Q: How does a small helical protein grip a surface that mixes charged arginines with greasy and aromatic side chains?

A: It has to cover the nonpolar parts while leaving the charges with water or polar partners. Here that surface belongs to a Cryptosporidium OB-fold nucleic acid binding domain-containing protein. All structures and outcomes discussed are computed, with no affinity measured.

Q: The target is: MEQLSCIREKSNNFLYSHDYKYVKLLILSEVFDKQWINKVIRVAGIVTNLDISECSFVLQYELNKLVVNITRDLECFGHDIDDGKTVEVIGELKETNNGELILEAKIIRVTEGMNIHYHHMSILLRRKLFIKNEI

The starting 79-residue minibinder is: MSLIEEYELDRAMTDILYLIIKKFAKKGIDEPKFKRLLRKFYELDKIFYDVENPPTDDEKFDELKKKIKNFKEIVKEEQ

A model of the two together, with the target as the first chain:
Amino acid sequence: MEQLSCIREKSNNFLYSHDYKYVKLLILSEVFDKQWINKVIRVAGIVTNLDISECSFVLQYELNKLVVNITRDLECFGHDIDDGKTVEVIGELKETNNGELILEAKIIRVTEGMNIHYHHMSILLRRKLFIKNEI
Amino acid sequence: MSLIEEYELDRAMTDILYLIIKKFAKKGIDEPKFKRLLRKFYELDKIFYDVENPPTDDEKFDELKKKIKNFKEIVKEEQ
Repeated sequence: MEQLSCIREKSNNFLYSHDYKYVKLLILSEVFDKQWINKVIRVAGIVTNLDISECSFVLQYELNKLVVNITRDLECFGHDIDDGKTVEVIGELKETNNGELILEAKIIRVTEGMNIHYHHMSILLRRKLFIKNEI
Repeated sequence: MSLIEEYELDRAMTDILYLIIKKFAKKGIDEPKFKRLLRKFYELDKIFYDVENPPTDDEKFDELKKKIKNFKEIVKEEQ
């Protein structure tokens, strides 16, 4: 699906929010599309397989898994990252030489107690409200 | 105004909608309070998509922050 169907006119007049308005808030199952490669995305999930020595973890929800690389200059809001915690990650989606997708994290927010199902519903409802206004 | 502050405002809107959904998850979409809160959410969310009148100065950003904070409190108090 073309993402421009919801935002047909360019929104260049809102400079300070431009990067974050065009950071696409996605459901984890949606990130595995080639259109997002080399784009900055925002996605939530559960931290699994945290590997401090490799500076990585797996972001997981239901059957979907995405490797997240952590950098030393990462901005982290909330508590320390740990297995089992729900987080929101903003990062750049990359494709490895093997064709696997990884997320290079820029910002991680620990979202204690967040129900990911309700979070996904809020994303979908906000999109639906926006589309109705456009039509 | 920093990019972090802009991110926090946009995230606050998503958080508000999350709270609305959470409060009415068992009551369904036909609940009048749910529809009223969605209408208020929609009217506030328009500001983020207004290409002709973006909030470009600190005073307009401060006003928007107050509106978002006030609406979040209304949602929290709604039962």

Mutations are always in the binder, each design building on the incumbent, the best so far. Take I4M, in helix 1, where isoleucine grazes target I107. Is affinity gained or lost?

A: Neither, by prediction. Methionine rests against target F77 and I107, but the binder shifts. Its T14 gains a hydrogen bond to target R42 while its Y42 loses target N133, perhaps an even trade.

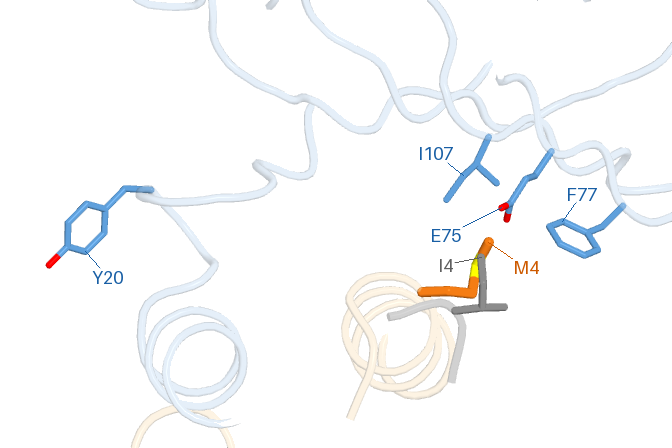
I4M near target F77 and I107, with the old side chain gray, the new orange and target residues blue. Only one of the repeated predictions is pictured each time, with dashes for its possible hydrogen bonds; a bond that most other predictions lack is treated as absent in the text.

Q: Binder Y7 hydrogen-bonds to target E88, D10 pairs with target R42 and R126, and Y18 bonds to the target's N115 backbone. How would Y7F/D10E/Y18F fare?

A: Likely worse, with no reliable placement. Removing two hydroxyls and lengthening the acid may disrupt this polar network, though the effects cannot be separated.

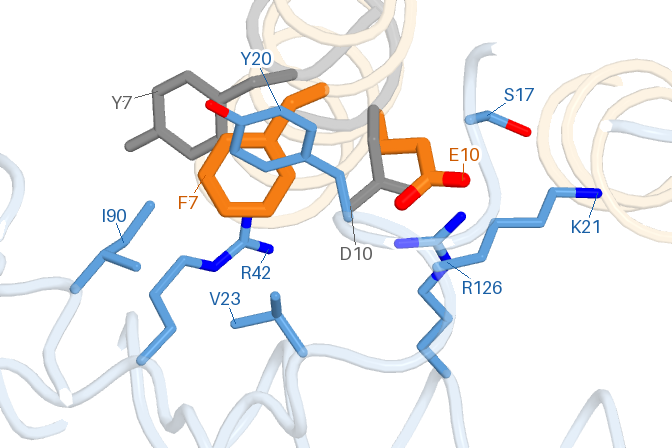
Y7F and D10E overlaid on the earlier pose, near target R42, I90 and R126.

Q: Is T14E/L17V/F48A a stronger or weaker candidate? T14 hydrogen-bonds to target R126, L17 lies against target S122, L125 and R126, and F48 brushes target K21.

A: It seems equivalent. In a shifted pose, glutamate forms a salt bridge with target R126 and a hydrogen bond to S122. Valine touches only target S122, and alanine has no lasting partner. Polar gains may offset lost packing.

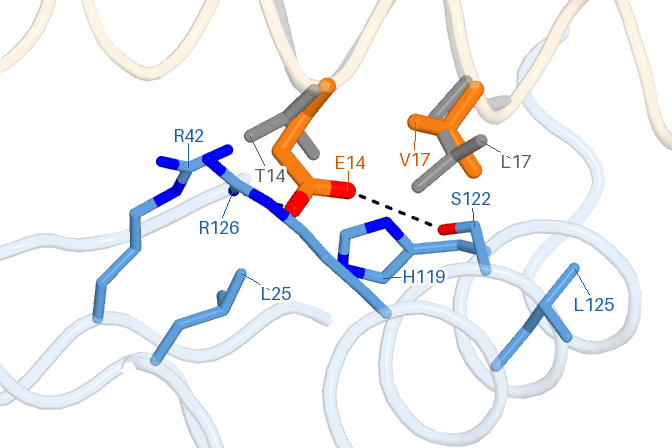
T14E and L17V near target S122, L125 and R126.

Q: Binder R11 sits against the like-charged target R109. Does R11T/L17H, also replacing that leucine, gain or lose affinity?

A: It is predicted to lose, and its docking is uncertain. Polar histidine may suit the leucine's niche poorly, but R11T could contribute.

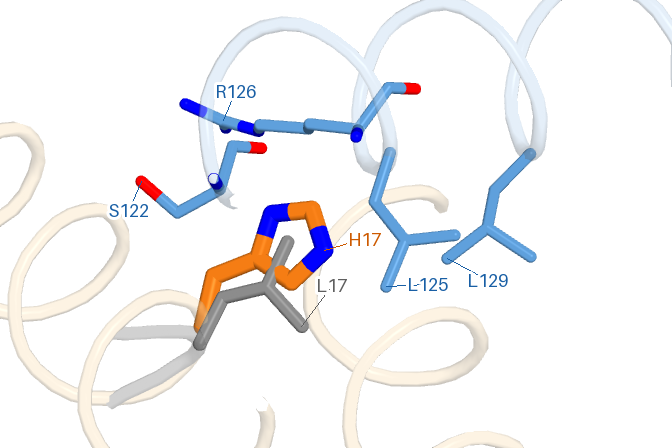
L17H overlaid on the earlier pose, near target S122, L125 and R126.

Q: How would L17F alone do in that niche?

A: Likely worse, with no dependable pose. Phenylalanine is hydrophobic too, so its bulk or flat shape is the probable difficulty.

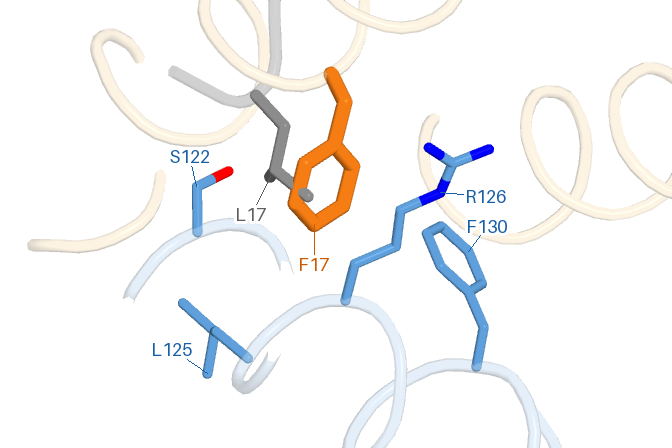
L17F near target S122, L125, R126 and F130.

Q: Binder E6, in helix 1, leans on target Y16. Is E6T stronger or weaker?

A: Neither, it seems. The binder shifts and threonine keeps no steady partner, suggesting that glutamate's contact matters little.

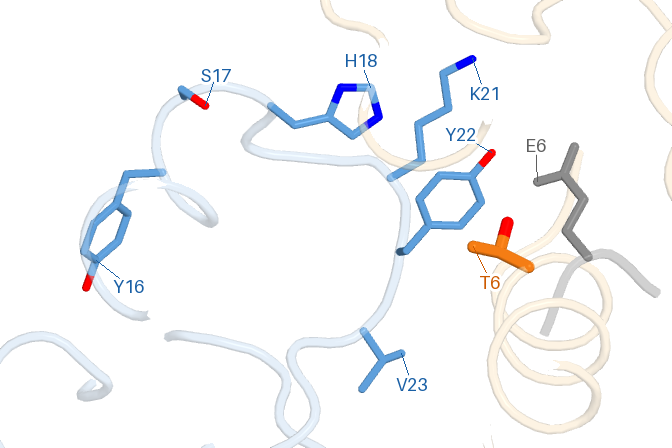
E6T near target Y16, S17 and H18.

Q: Binder L3 touches target Y16, Y7 bonds to target E88, and D45 in helix 2 pairs with target R126. Does L3V/Y7F/D45Y gain affinity?

A: It is predicted to lose, without a convincing complex. Losing a hydrogen bond and a salt bridge could explain that, although neither loss is isolated.

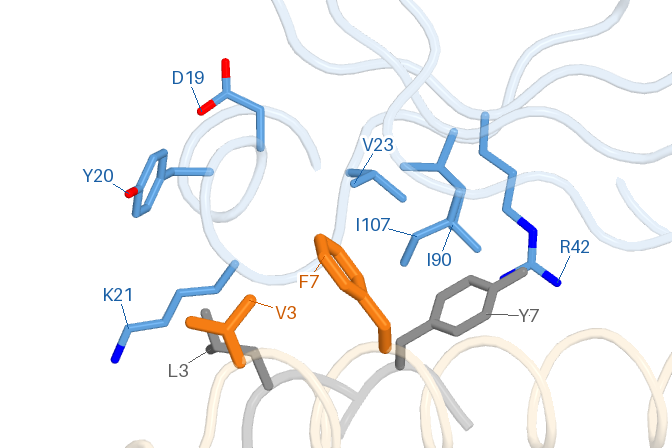
Y7F and L3V near target Y20, R42 and I90.

Q: How would E6Y/M13Q/P55Y fare? E6 meets target Y16, M13 skims target R126, and loop residue P55 has no regular partner.

A: Likely worse, and the binding arrangement is unresolved. Those sparse original contacts don't explain why.

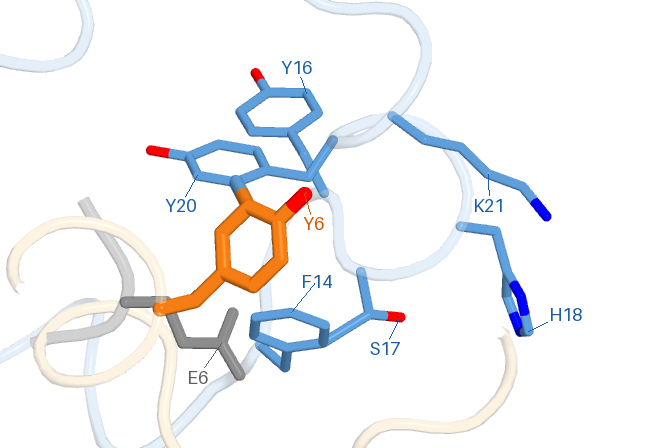
E6Y near target Y16, H18 and Y20.

Q: Binder E52, in helix 2, makes no lasting contact with the target. Is E52V stronger or weaker?

A: Stronger, it seems, and it becomes the incumbent. The pose shifts, yet valine finds no partner either, so its contacts offer no explanation.

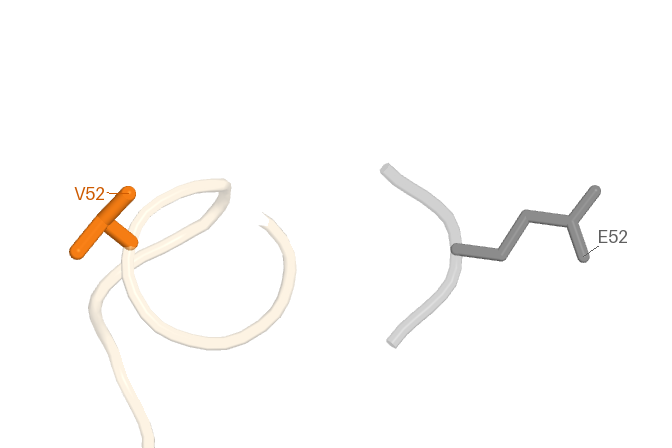
E52V with the old binder overlaid on the new pose, and no target residue close enough to draw.

Q: Binder I4 now rests on target L15, while Y18 nestles among target M114, N115, Y118 and H119. Does I4H/Y18H gain or lose affinity?

A: It is predicted to lose heavily, with no trustworthy pose. Histidine is less greasy than isoleucine and shorter than tyrosine, so either site could suffer.

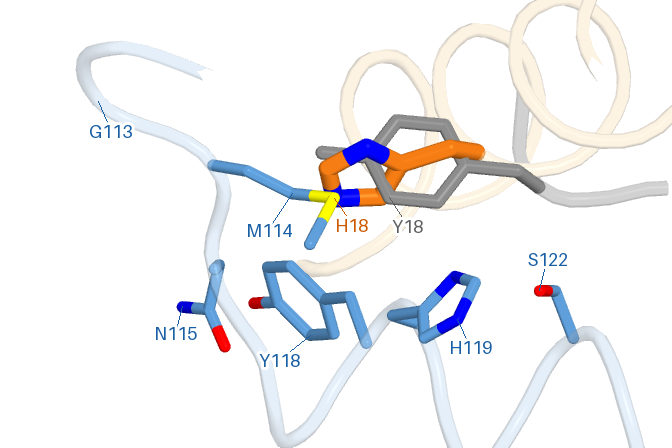
Y18H near target M114, N115, Y118 and H119.

Q: Binder L3 now contacts target Y20, and Y49 in helix 2 contacts target F130. How would L3F/Y49R fare?

A: Likely better, and both mutations carry forward. Phenylalanine only grazes target Y20, while arginine keeps the F130 contact. Arginine can pair favorably with aromatic rings, but the source of the gain is unclear.

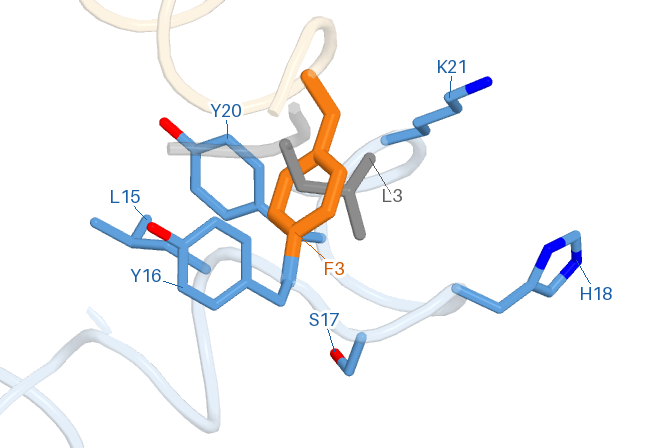
L3F near target L15, Y16 and Y20.

Q: Is L17Y/F41E stronger or weaker? L17 occupies its niche by target L125, and F41 in helix 2 covers target R126 and L129.

A: Much weaker, it seems, with no credible docking. Tyrosine may crowd the niche, while glutamate replaces hydrophobic cover with a charge that is costly to bury.

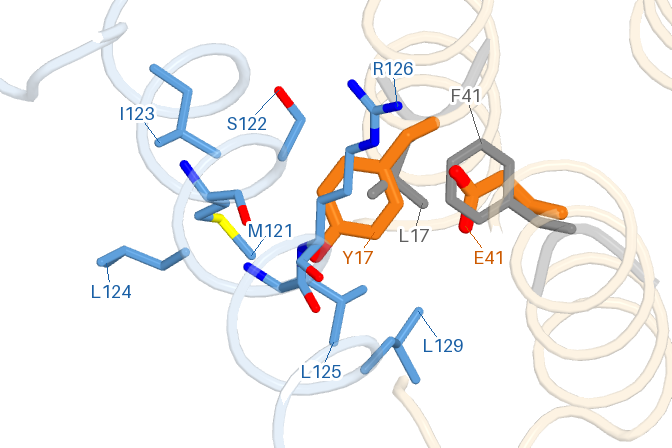
L17Y and F41E overlaid on the earlier pose, near target L125, R126 and L129.

Q: With F3 grazing target Y20 and F41 still on target R126 and L129, does F3V/F41W gain or lose affinity?

A: It is predicted to lose. Valine touches target L15, Y16 and Y20, and tryptophan keeps phenylalanine's partners. However, binder Y7, L17 and Y18 lose packing against target R42, L125 and N115, respectively, suggesting that helix 1 sits less snugly.

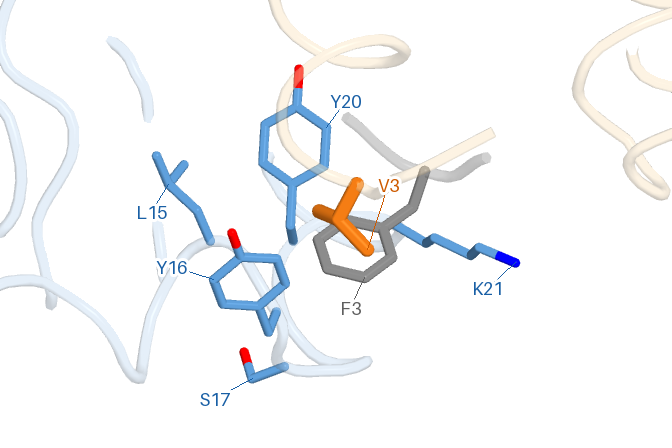
F3V near target L15, Y16 and Y20.

Q: The binder's terminal M1 has no steady partner. Its Y42, in helix 2, touches target L129 and hydrogen-bonds to N133. How would M1W/Y42S fare?

A: Likely better, making it the incumbent. Serine keeps the hydrogen bond without the packing, and tryptophan makes no lasting contact. The tyrosine ring appears dispensable, but the improvement is unexplained.

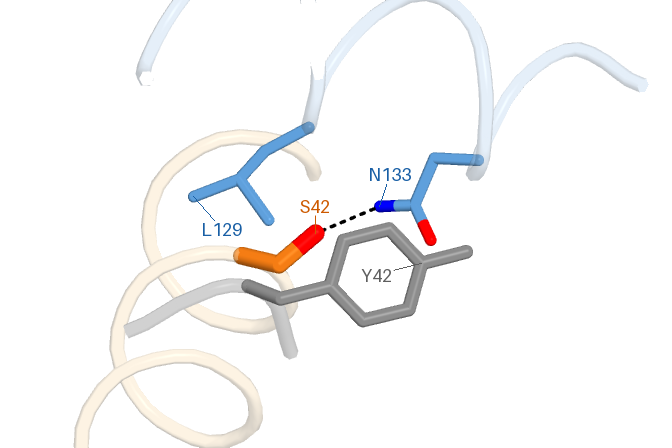
Y42S near target L129 and N133.

Q: Binder E6 now brushes target K21, and D45 still pairs with target R126. Is E6D/D45Q stronger or weaker?

A: Weaker, it seems. Aspartate skims target K21 and Y22, while glutamine hydrogen-bonds to R126. Losing the charge pair is a plausible cause, despite new contacts from binder K46 and R49, though E6D may contribute.

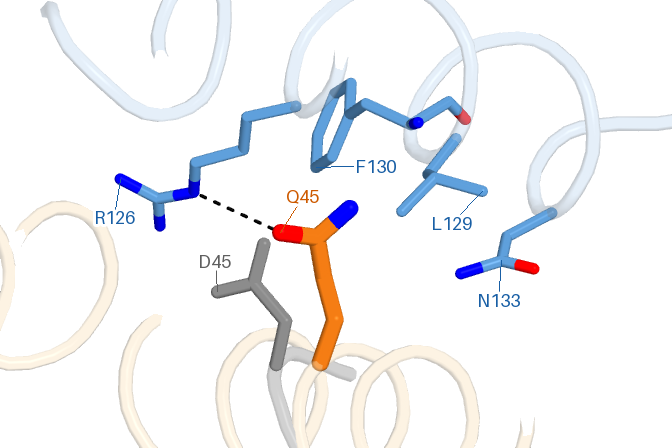
D45Q near target R126, L129 and F130.

Q: In helix 1, R11 faces target R109, T14 bonds to target R126, and I21 touches target Y118, M121, S122 and L125. Does R11Y/T14L/I21V gain or lose affinity?

A: It is predicted to gain greatly and becomes the incumbent. Tyrosine lies against target E88, R109 and T111, leucine against H119, S122 and I123, and valine against M121 alone. The backbones of binder W1 and F3 also bond to target H18 and S17. Relieved repulsion and added hydrophobic packing probably help, but no single mutation can take credit.

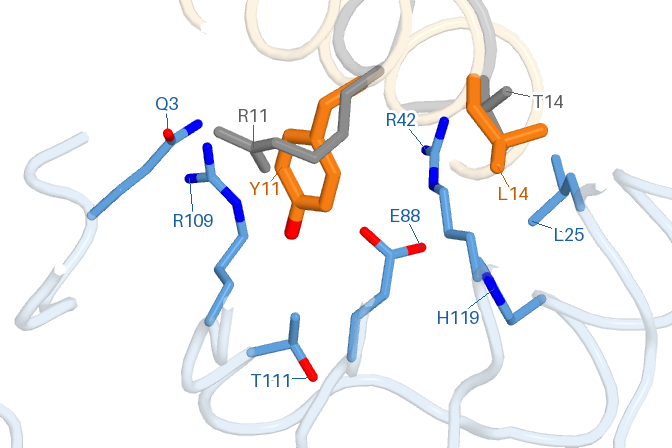
T14L and R11Y near target E88, R109, T111 and H119.

Q: Which design is best overall?

A: That last one, carrying M1W/L3F/R11Y/T14L/I21V/Y42S/Y49R/E52V. It is predicted to bind far better than the start, with a confidently modelled interface.

Its sequence is: WSFIEEYELDYAMLDILYLIVKKFAKKGIDEPKFKRLLRKFSELDKIFRDVVNPPTDDEKFDELKKKIKNFKEIVKEEQ

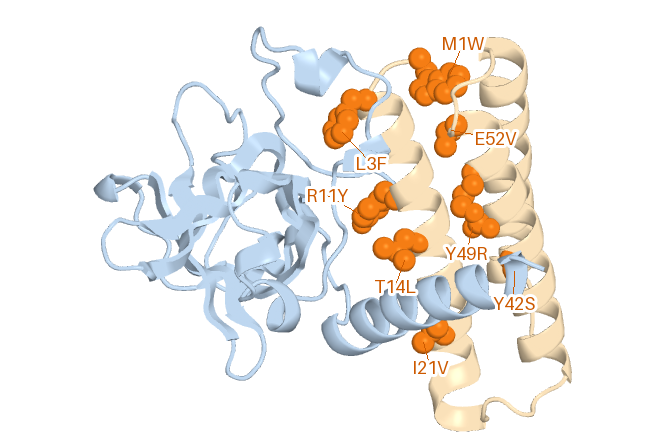
The final complex, with the target pale blue, the binder pale orange and mutated side chains as orange spheres.

Q: What does this target want from a binder?

A: The predictions favor acids at binder positions 10 and 45, pairing with target R126 and, from 10, also R42. They favor tyrosines at 7 and 18, which combine packing with hydrogen bonds to target E88 and the N115 backbone.

Along the target helix running through H119 and L129, they favor compact aliphatic residues at binder positions 14, 17 and 21, and phenylalanine at 41. In the best model, binder F3 fills a hydrophobic patch around target F14, Y20 and I107, and neutral Y11 meets target R109.

The clearest thing to avoid is a ring at binder position 17. Evidence from combined mutations also argues against a positive charge at 11, an acid at 41, or removing the tyrosine hydroxyls or the charge at 45.